# Designing a minibinder against an NAD-dependent epimerase/dehydratase domain

A site that mixes hydrocarbon with positive charge poses a difficult problem: a binder must cover the nonpolar surface without stranding the charged groups beside it. The site studied here, on an NAD-dependent epimerase/dehydratase domain-containing protein from Gammaproteobacteria, combined a helical stretch rich in leucine, alanine and arginine with loops bearing aromatic and polar residues. All structures, and all verdicts on whether binding rose, fell or held, came from computation rather than measurement.

Target sequence: MDEQPLSRPGAHVKYAVLGATGLLGHHAARAIRAAGHDLVLIHRPSSQIQRLAYLEPECRVAEMLDHAGLERALRGLDGVIFSAGYYPSRPRRWQEEVASALGQTNPFYAACLQARVPRILYVGSAYAMPRHPQGLPGHEGLFYDSLPSGKSSYVLCKWALDEQAREQARNGLPVVIGIPGMVLGELDIGPTTGRVITAIGNGEMTHYVAGQRNVIDAAEAGRGLLMALERGRIGERYLLTGHNLEMADLTRRIAELLGQPAPQPMSMAMARALATLGRLRYRVSGQLPLLDETAIEVMAGGQFLDGRKAREELGFFSTTALDDTLLRAIDWFRDNGYFNA

Starting 94-residue minibinder: SEDDKKMTEIEALAAQGTLEGSKEAAIGIFYLFRDLMINILGKDLYDDLLRRLYAAKTDDEFKDIAEDIMEYVDEYILIVFGMGDAQYTPKSKN

Predicted starting complex, target first:
Amino acid sequence: MDEQPLSRPGAHVKYAVLGATGLLGHHAARAIRAAGHDLVLIHRPSSQIQRLAYLEPECRVAEMLDHAGLERALRGLDGVIFSAGYYPSRPRRWQEEVASALGQTNPFYAACLQARVPRILYVGSAYAMPRHPQGLPGHEGLFYDSLPSGKSSYVLCKWALDEQAREQARNGLPVVIGIPGMVLGELDIGPTTGRVITAIGNGEMTHYVAGQRNVIDAAEAGRGLLMALERGRIGERYLLTGHNLEMADLTRRIAELLGQPAPQPMSMAMARALATLGRLRYRVSGQLPLLDETAIEVMAGGQFLDGRKAREELGFFSTTALDDTLLRAIDWFRDNGYFNA
Amino acid sequence: SEDDKKMTEIEALAAQGTLEGSKEAAIGIFYLFRDLMINILGKDLYDDLLRRLYAAKTDDEFKDIAEDIMEYVDEYILIVFGMGDAQYTPKSKN
């Protein structure tokens, strides 16, 4: 399979982002502009893109299920970062979740093929990878052998989307998969992953679930996605990693920086209680619980990540100290009114 | 642990599939993990929901109570269990 050029000869490099209103997509857009490239934002009509106006983007409107509209929006690009993840409003049966996730992504890949987009970066998830069988940090070579039975619908969706991206690459589409760790930093509207920070700061998170995490600075993650788009081998995953640390250490450090009590470890009895409440609602409403016994066991594990491939193949190095990432996020949340007191 | 033993009893009540089993299980959780539930719900809502749990006489009444409880509990689960909002958006935050 031939490599695609990074840019057209004698032309400005032009990259698009889908999902730029999200934390990671915003930082990907910033990385594109910081590199001196032309920036395109492809977004739904309803998206709130005014916060990105300072990046002076070219804006193109397309609905995610509108294959023809996406194809038109994808014309004339040197590459595209797809960070517009599937976001269900409630849990459903895993088959429905997977079908929805794949169905919302298929038109994007079809449109990229028709528009002849020369480089595609799919933003993936480490949840698509099994844990290392020896307990070592996870790496890009870890694959589920088959359908990951006994896993939550969240893991099954991430697995299915990873499989889809790799299948597209095998079928000739120039897809690279960038997999960041847990992204923390400024511009986390919502918040999303940064809710751990706002919840501790507001006294809303009294407990944490033990587990292994990899935390990456949001600006570094954005830069790493651009590097993977430009330099990654087609069909390959690249873990974009920062700091490997236990959830206990992460939440303690956040609490210390905020002057708040450190969260205590969540007991199995407490987790069972929360799951039981969900089952009680299920009995009377039919709404599937967010947390069940299987999900408790899976989510409590997590894993550390091995960033060697991105360092060696992309030249990607994470150099931001954890405290700097956390303080930048804290300052942004404070300046934007996310703390009650 | 003593909490694990009490949760086994509470889970057995929930498994009955009845209004009374459901009420007893929820009330049991409210007392066993009082501080956790107050942190999730706030003191005023905790007190109101506990009173409504005692008073509920139908599955429709219990459904309203369970929905009010789970509005806050689902968000707490997303925060604490690392699921983030990337997977699900709690109803109360939108």
């Amino acid at each position: 399979m031939d490599e695609q050029p990074l840019s057209r000869p004698g032309a400005h490099v032009k990259y698009a982002v889908l999902g730029a209103t999200g934390l990671l997509g915003h930082h990907a857009a910033r990385a594109i502009r910081a590199a001196g490239h032309d920036l395109v934002l492809i977004h739904r009509p309803s998206s709130q893109i005014q916060r990105l106006a300072y990046l002076e983007p070219e804006c193109r409107v397309a609905e995610m299920l509108d294959h023809a509209g996406l194809e038109r929006a994808l014309r004339g690009l040197d590459g595209v970062i797809f960070s517009a993840g599937y976001y269900p409003s409630r849990p459903r049966r895993w088959q429905e979740e997977v079908a929805s996730a794949l169905g919302q992504t298929n038109p994007f890949y079809a449109a990229c093929l028709q528009a002849r987009v020369p480089r595609i970066l799919y933003v993936g998830s480490a949840y698509a990878m099994p844990r290392h069988p020896q307990g070592l940090p996870g790496h890009e070579g870890l694959f589920y052998d088959s359908l990951p039975s006994g896993k939550s619908s969240y893991v099954l969706c991430k697995w299915a989307l990873d499989e889809q991206a790799r299948e597209q690459a095998r079928n000739g589409l120039p897809v690279v998969i960038g997999i960041p760790g847990m992204v923390l930093g400024e511009l986390d509207i919502g918040p999303t992953t940064g809710r751990v920070i706002t919840a501790i700061g507001n006294g809303e998170m009294t407990h944490y679930v033990a587990g292994q995490r990899n935390v990456i600075d949001a600006a570094e993650a954005g830069r790493g996605l651009l590097m993977a788009l430009e330099r990654g081998r087609i069909g390959e995953r690249y873990l974009l990693t920062g700091h490997n640390l236990e959830m206990a250490d992460l939440t303690r450090r956040i609490a210390e920086l905020l002057g708040q009590p450190a969260p205590q470890p969540m007991s199995m009895a407490m987790a069972r209680a929360l799951a039981t409440l969900g089952r009680l609602r299920y009995r009377v409403s039919g709404q599937l619980p967010l947390l069940d016994e299987t999900a408790i066991e899976v989510m409590a594990g997590g894993q550390f990540l091995d960033g060697r491939k991105a360092r060696e193949e992309l030249g990607f190095f994470s150099t931001t100290a954890l405290d700097d990432t956390l303080l930048r996020a804290i300052d942004w949340f404070r300046d934007n009114g996310y703390f009650n007191a | 642990s003593e909490d694990d033993k009490k949760m086994t009893e509470i889970e057995a009540l929930a498994a009955q599939g009845t209004l009374e089993g459901s009420k007893e299980a929820a009330i049991g959780i409210f007392y066993l993990f009082r501080d956790l539930m107050i942190n999730i719900l706030g003191k005023d809502l905790y007190d109101d929901l506990l009173r409504r749990l005692y008073a509920a006489k139908t599955d429709d009444e219990f459904k309203d109570i369970a929905e009010d409880i789970m509005e806050y509990v689902d968000e707490y689960i997303l925060i604490v269990f690392g699921m983030g909002d990337a997977q699900y958006t709690p109803k109360s935050k939108n």

Each round applied substitutions to the current lead, initially this starting design, and was compared with it. Substitutions always refer to the binder.

## Round 1: E67D and Y88F

With E67D and Y88F, the binder was predicted to bind more tightly. In helix 5, E67 had merely rested against target R281, whereas the shorter aspartate formed a salt bridge with it. Loop residue 88, without its hydroxyl, kept target P88 and added target Y87. Either change could have been responsible, and both entered the current lead.

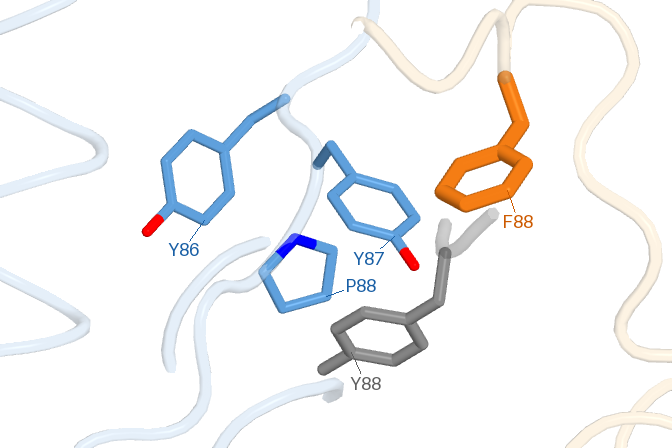
Y88F beside target Y86, Y87 and P88, with the old side chain gray, the new one orange and target residues blue. Here and below, any dashes link polar atoms that lie close in one sampled model; a bond that most other predictions lack is treated as absent in the text.

## Round 2: S22N and L36V

S22N and L36V were predicted to be harmless, but brought no advantage and were not retained. In helix 2, asparagine preserved the serine's hydrogen bond to target R283 and also touched L280. In helix 3, the smaller valine still reached target M270.

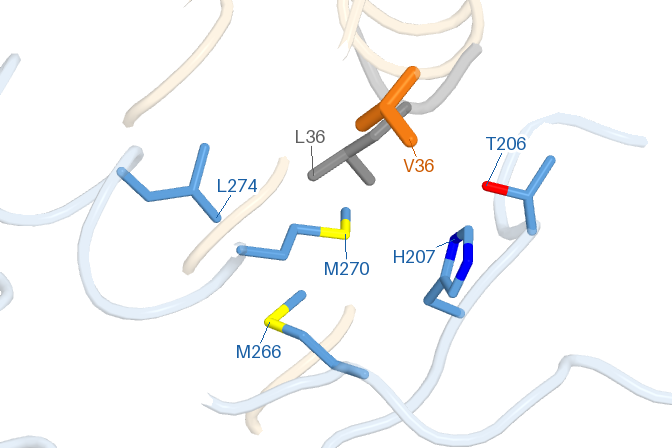
L36V near target H207, M266, M270 and L274.

## Round 3: M83W and F88M

The loop substitutions M83W and F88M ranked lower than the current lead. Tryptophan maintained the contact with target M299, but methionine at 88 had no stable partner where phenylalanine had met target Y87 and P88. A flat ring may suit those cyclic side chains better than a flexible chain.

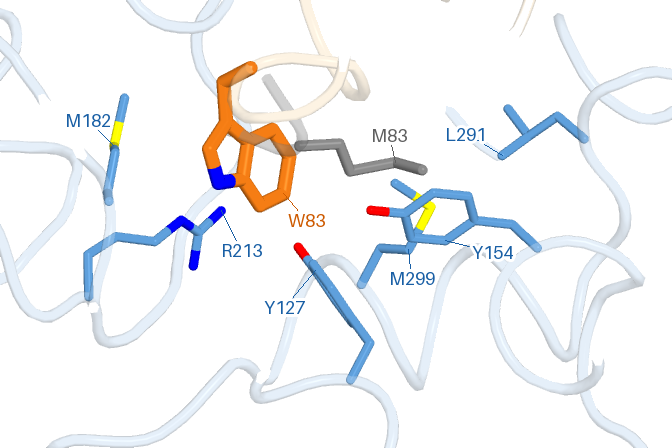
M83W among target Y127, Y154, L291 and M299.

## Round 4: F33L and F81W

Combining F33L with F81W was expected to reduce affinity. Leucine at loop position 33 kept target M270 but lost A269 and A273. In helix 5, tryptophan kept target V209 and L291, but exchanged I296, M299 and A300 for M266, A271 and L274. Both replacements were hydrophobic, suggesting that shape mattered as well.

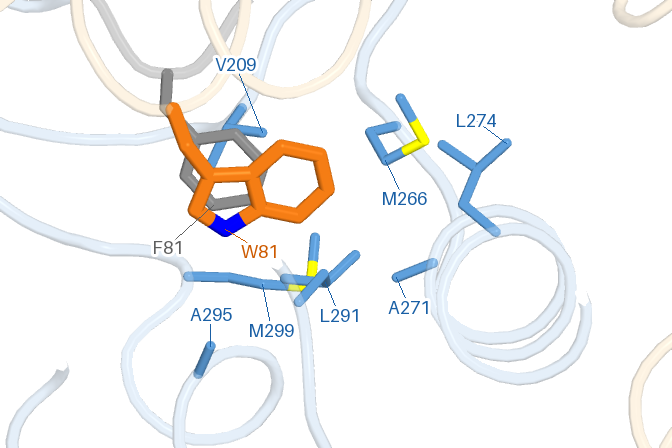
F81W among target V209, M266, A271, L274 and L291.

## Round 5: K63L and G84Y

The variant carrying K63L and G84Y was predicted to bind better. Leucine in helix 5 met target V284 and S285 as lysine had, while removing a positive charge near an arginine-rich helix. Loop residue G84 had only grazed target T193, whereas tyrosine lay against T192 and R195. Added surface and reduced repulsion were both plausible causes, and the pair joined the current lead.

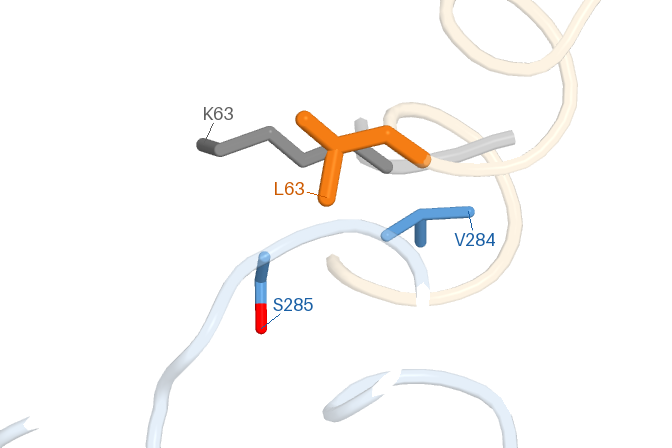
K63L beside target V284 and S285.

## Round 6: L63V and D85N

Introducing L63V and D85N gave a design predicted to bind more weakly. Valine retained target V284 and S285. In the loop, however, neutral asparagine gave up the aspartate's salt bridge to target K158 and only brushed T192, making the lost charge the likelier explanation.

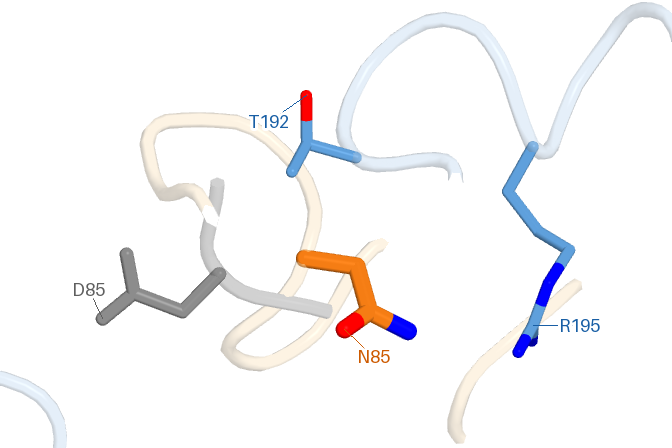
D85N near target T192 and R195.

## Round 7: E75D and Y76R

Together, E75D and Y76R in helix 5 ranked far lower. Residue 75 lost its salt bridge to target R195. Tyrosine 76 had hydrogen-bonded to target T206 and the H207 backbone while touching L274, but arginine found no lasting partner. The binder also shifted on the target, which made the cause hard to assign.

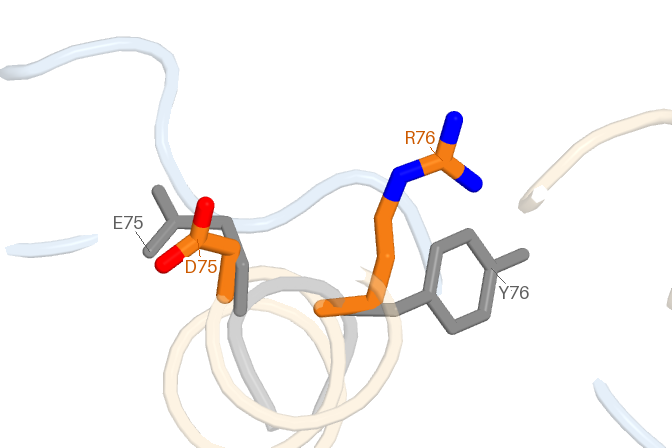
Y76R and E75D, with no target residue close enough to be drawn.

## Round 8: Y76F and F81V

Y76F and F81V were predicted to be very harmful as a pair. Phenylalanine at 76 touched target H207, M266 and L274 but lacked the hydroxyl for hydrogen bonding. Valine at 81 retained only target M299, losing V209, L291, I296 and A300, and probably left this hydrophobic pocket underfilled.

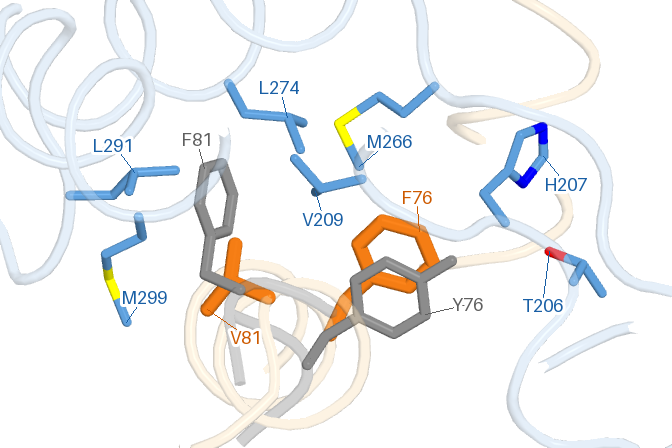
F81V and Y76F with target T206, H207, V209, L291 and M299.

## Round 9: G17Y and M83W

A much weaker complex was predicted for G17Y with M83W. Tyrosine at loop position 17 turned a glancing contact with target R283 into a fuller one. Tryptophan 83 lost target L290 and the backbone hydrogen bond to Y154, while binder Y84 and D85 lost their partners too. The bulky indole may have displaced this loop, although replacing glycine could also have strained the binder.

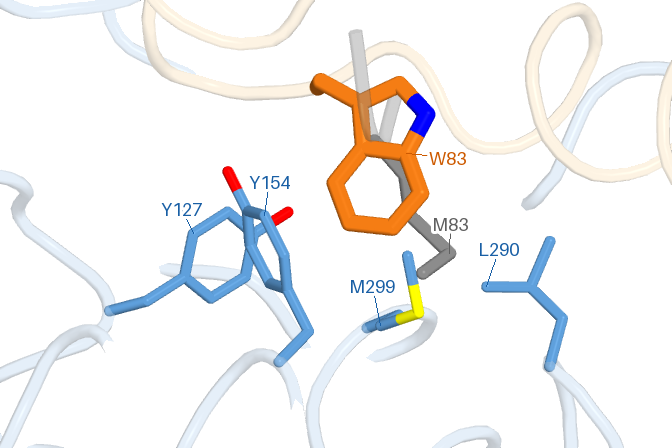
M83W with target Y127, Y154, L290 and M299.

## Round 10: D4M and Y76Q

D4M and Y76Q were expected to reduce affinity sharply. In helix 1, methionine traded a salt bridge with target R272 for nonpolar contact with M268, A269 and R272. Glutamine 76 hydrogen-bonded to the target E204 backbone but abandoned T206, H207 and L274. Polarity alone seemed a poor substitute for tyrosine, though the lost charge may have contributed.

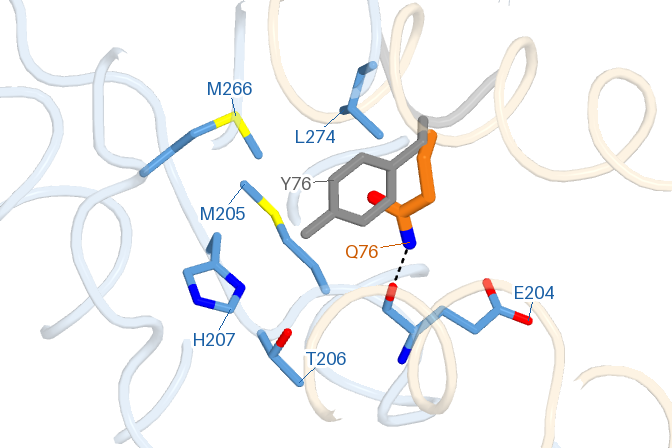
Y76Q near target E204, T206, H207 and L274.

## Round 11: I29L and E75Y

With I29L and E75Y, the design was predicted to bind worse. Leucine in helix 2 met the same target residues as isoleucine: A273, T276 and L277. Tyrosine 75 leaned on target R195 and hydrogen-bonded to it, but this neutral pairing perhaps failed to repay the lost salt bridge.

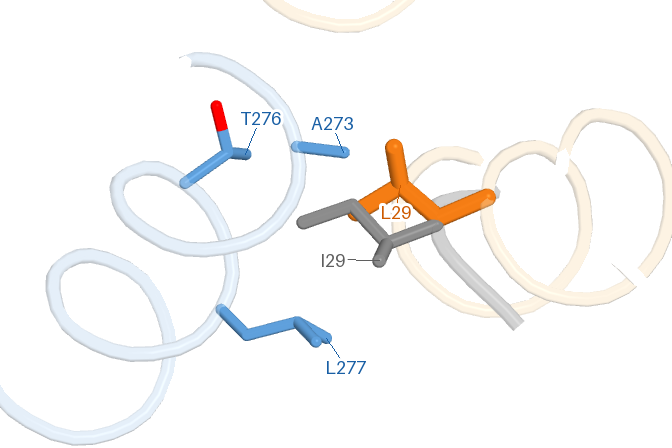
I29L against target A273, T276 and L277.

## Round 12: E11W and I29W

The tryptophans of E11W and I29W ranked far below the current lead. In helix 1, W11 hydrogen-bonded to target T276 and escaped the glutamate's repulsion with E293, but forfeited a salt bridge to R272. Binder D4 and T8 also lost their bonds to that arginine. W29 gained no new partner, so its bulk may have pushed the helices apart.

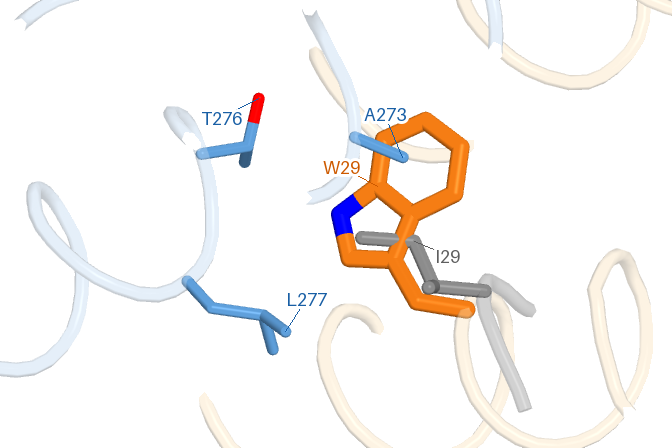
I29W against target A273, T276 and L277.

## Round 13: M70R and I79L

In helix 5, M70R and I79L were predicted to weaken binding greatly. Methionine 70 had covered target L277, G278 and R281. Arginine kept only R281, placing like charges together, and binder D74 lost its salt bridge to that residue. Leucine 79 preserved target R195, A199 and M205 and added V196, leaving arginine the more probable cause.

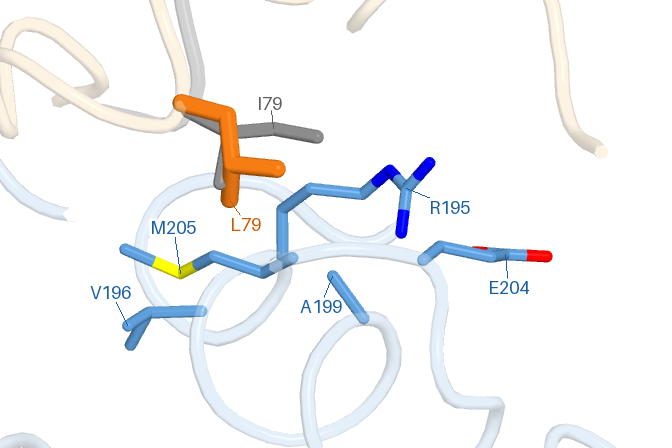
I79L among target R195, V196, A199 and M205.

## Round 14: E75D and L78M

E75D paired with L78M was expected to enhance affinity. Aspartate preserved the salt bridge to target R195, and methionine in helix 5 met L290 as leucine had. Binder Y76 kept its bond to the target H207 backbone but exchanged T206 and L274 for M205 and M266. These contacts did not clearly explain the gain. Both substitutions entered the current lead, and the result pointed to Y76R as the likelier problem in round 7.

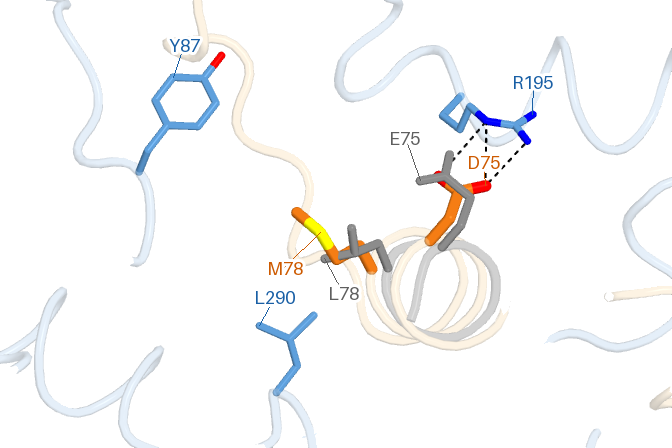
L78M and E75D with target Y87, R195 and L290.

## Round 15: I69Y and V80L

Predicted binding was essentially unchanged by I69Y and V80L in helix 5. Isoleucine 69 had scarcely reached target L277, whereas tyrosine touched it and hydrogen-bonded to its backbone. Leucine 80 extended beyond target V209 to Y208 and M266. The extra contacts brought no evident benefit, and neither substitution was kept.

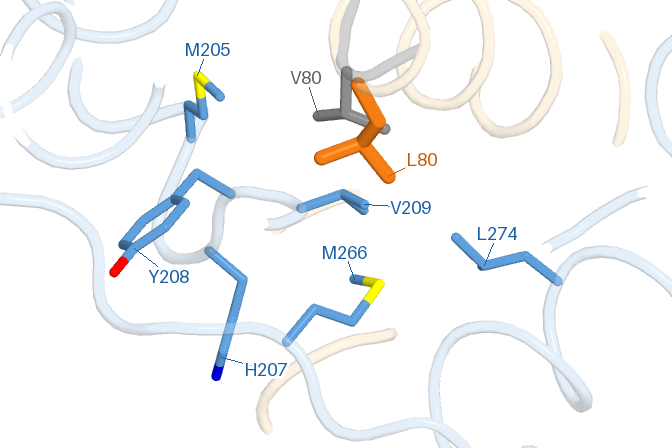
V80L near target Y208, V209 and M266.

## Round 16: M37L and F88W

M37L and F88W ranked level with the current lead and were set aside. Leucine in helix 3 nearly lost the methionine's contact with target L277. Tryptophan 88 kept target Y87, added P88 and hydrogen-bonded to the Y86 backbone. The effects may have cancelled, or both may have been small.

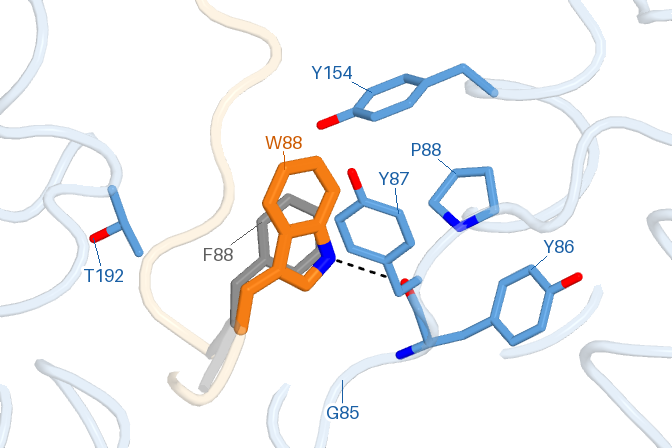
F88W with target Y86, Y87 and P88.

## The resulting design and what the target favored

The best design came from round 14 and carried K63L, E67D, E75D, L78M, G84Y and Y88F. It was predicted to bind far more tightly than the starting design, with a confidently modelled interface.

Final sequence: SEDDKKMTEIEALAAQGTLEGSKEAAIGIFYLFRDLMINILGKDLYDDLLRRLYAAKTDDEFLDIADDIMEYVDDYIMIVFGMYDAQFTPKSKN

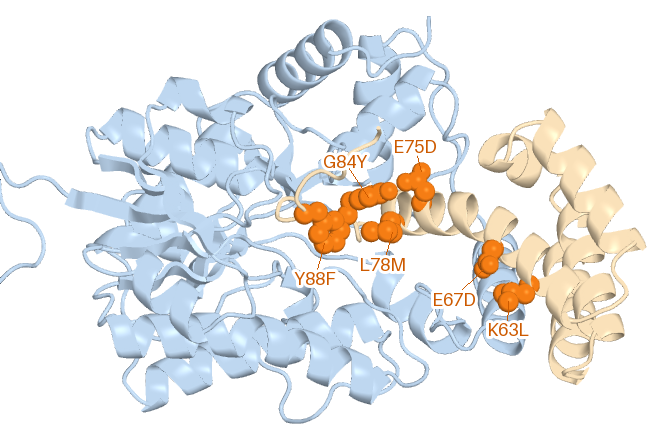
The final complex, with the target pale blue, the binder pale orange and side chains differing from the start as orange spheres.

Because substitutions came in pairs, preferences at single positions remained inferences. The predictions favored acidic binder residues facing the target's positive charges: D4 and E11 at R272, D67 at R281, D75 at R195 and D85 at K158.

Between these charges, they favored well-fitted hydrophobic side chains. Binder I29, F33 and M70 lined the target helix from A269 to R281, F81 filled the pocket around target V209, L291 and I296, and M83 met target Y154, L290 and M299. Position 76 appeared to need tyrosine's ring and hydroxyl together, and the predictions were consistent with aromatic residues at 84 and 88.

Designs ranked lower when they neutralized salt-bridging acids, placed arginine at 70 or 76, shrank residue 33 or 81, or put tryptophan at 29, 81 or 83. Overall, the predictions favored matching charge and shape over simply adding bulk.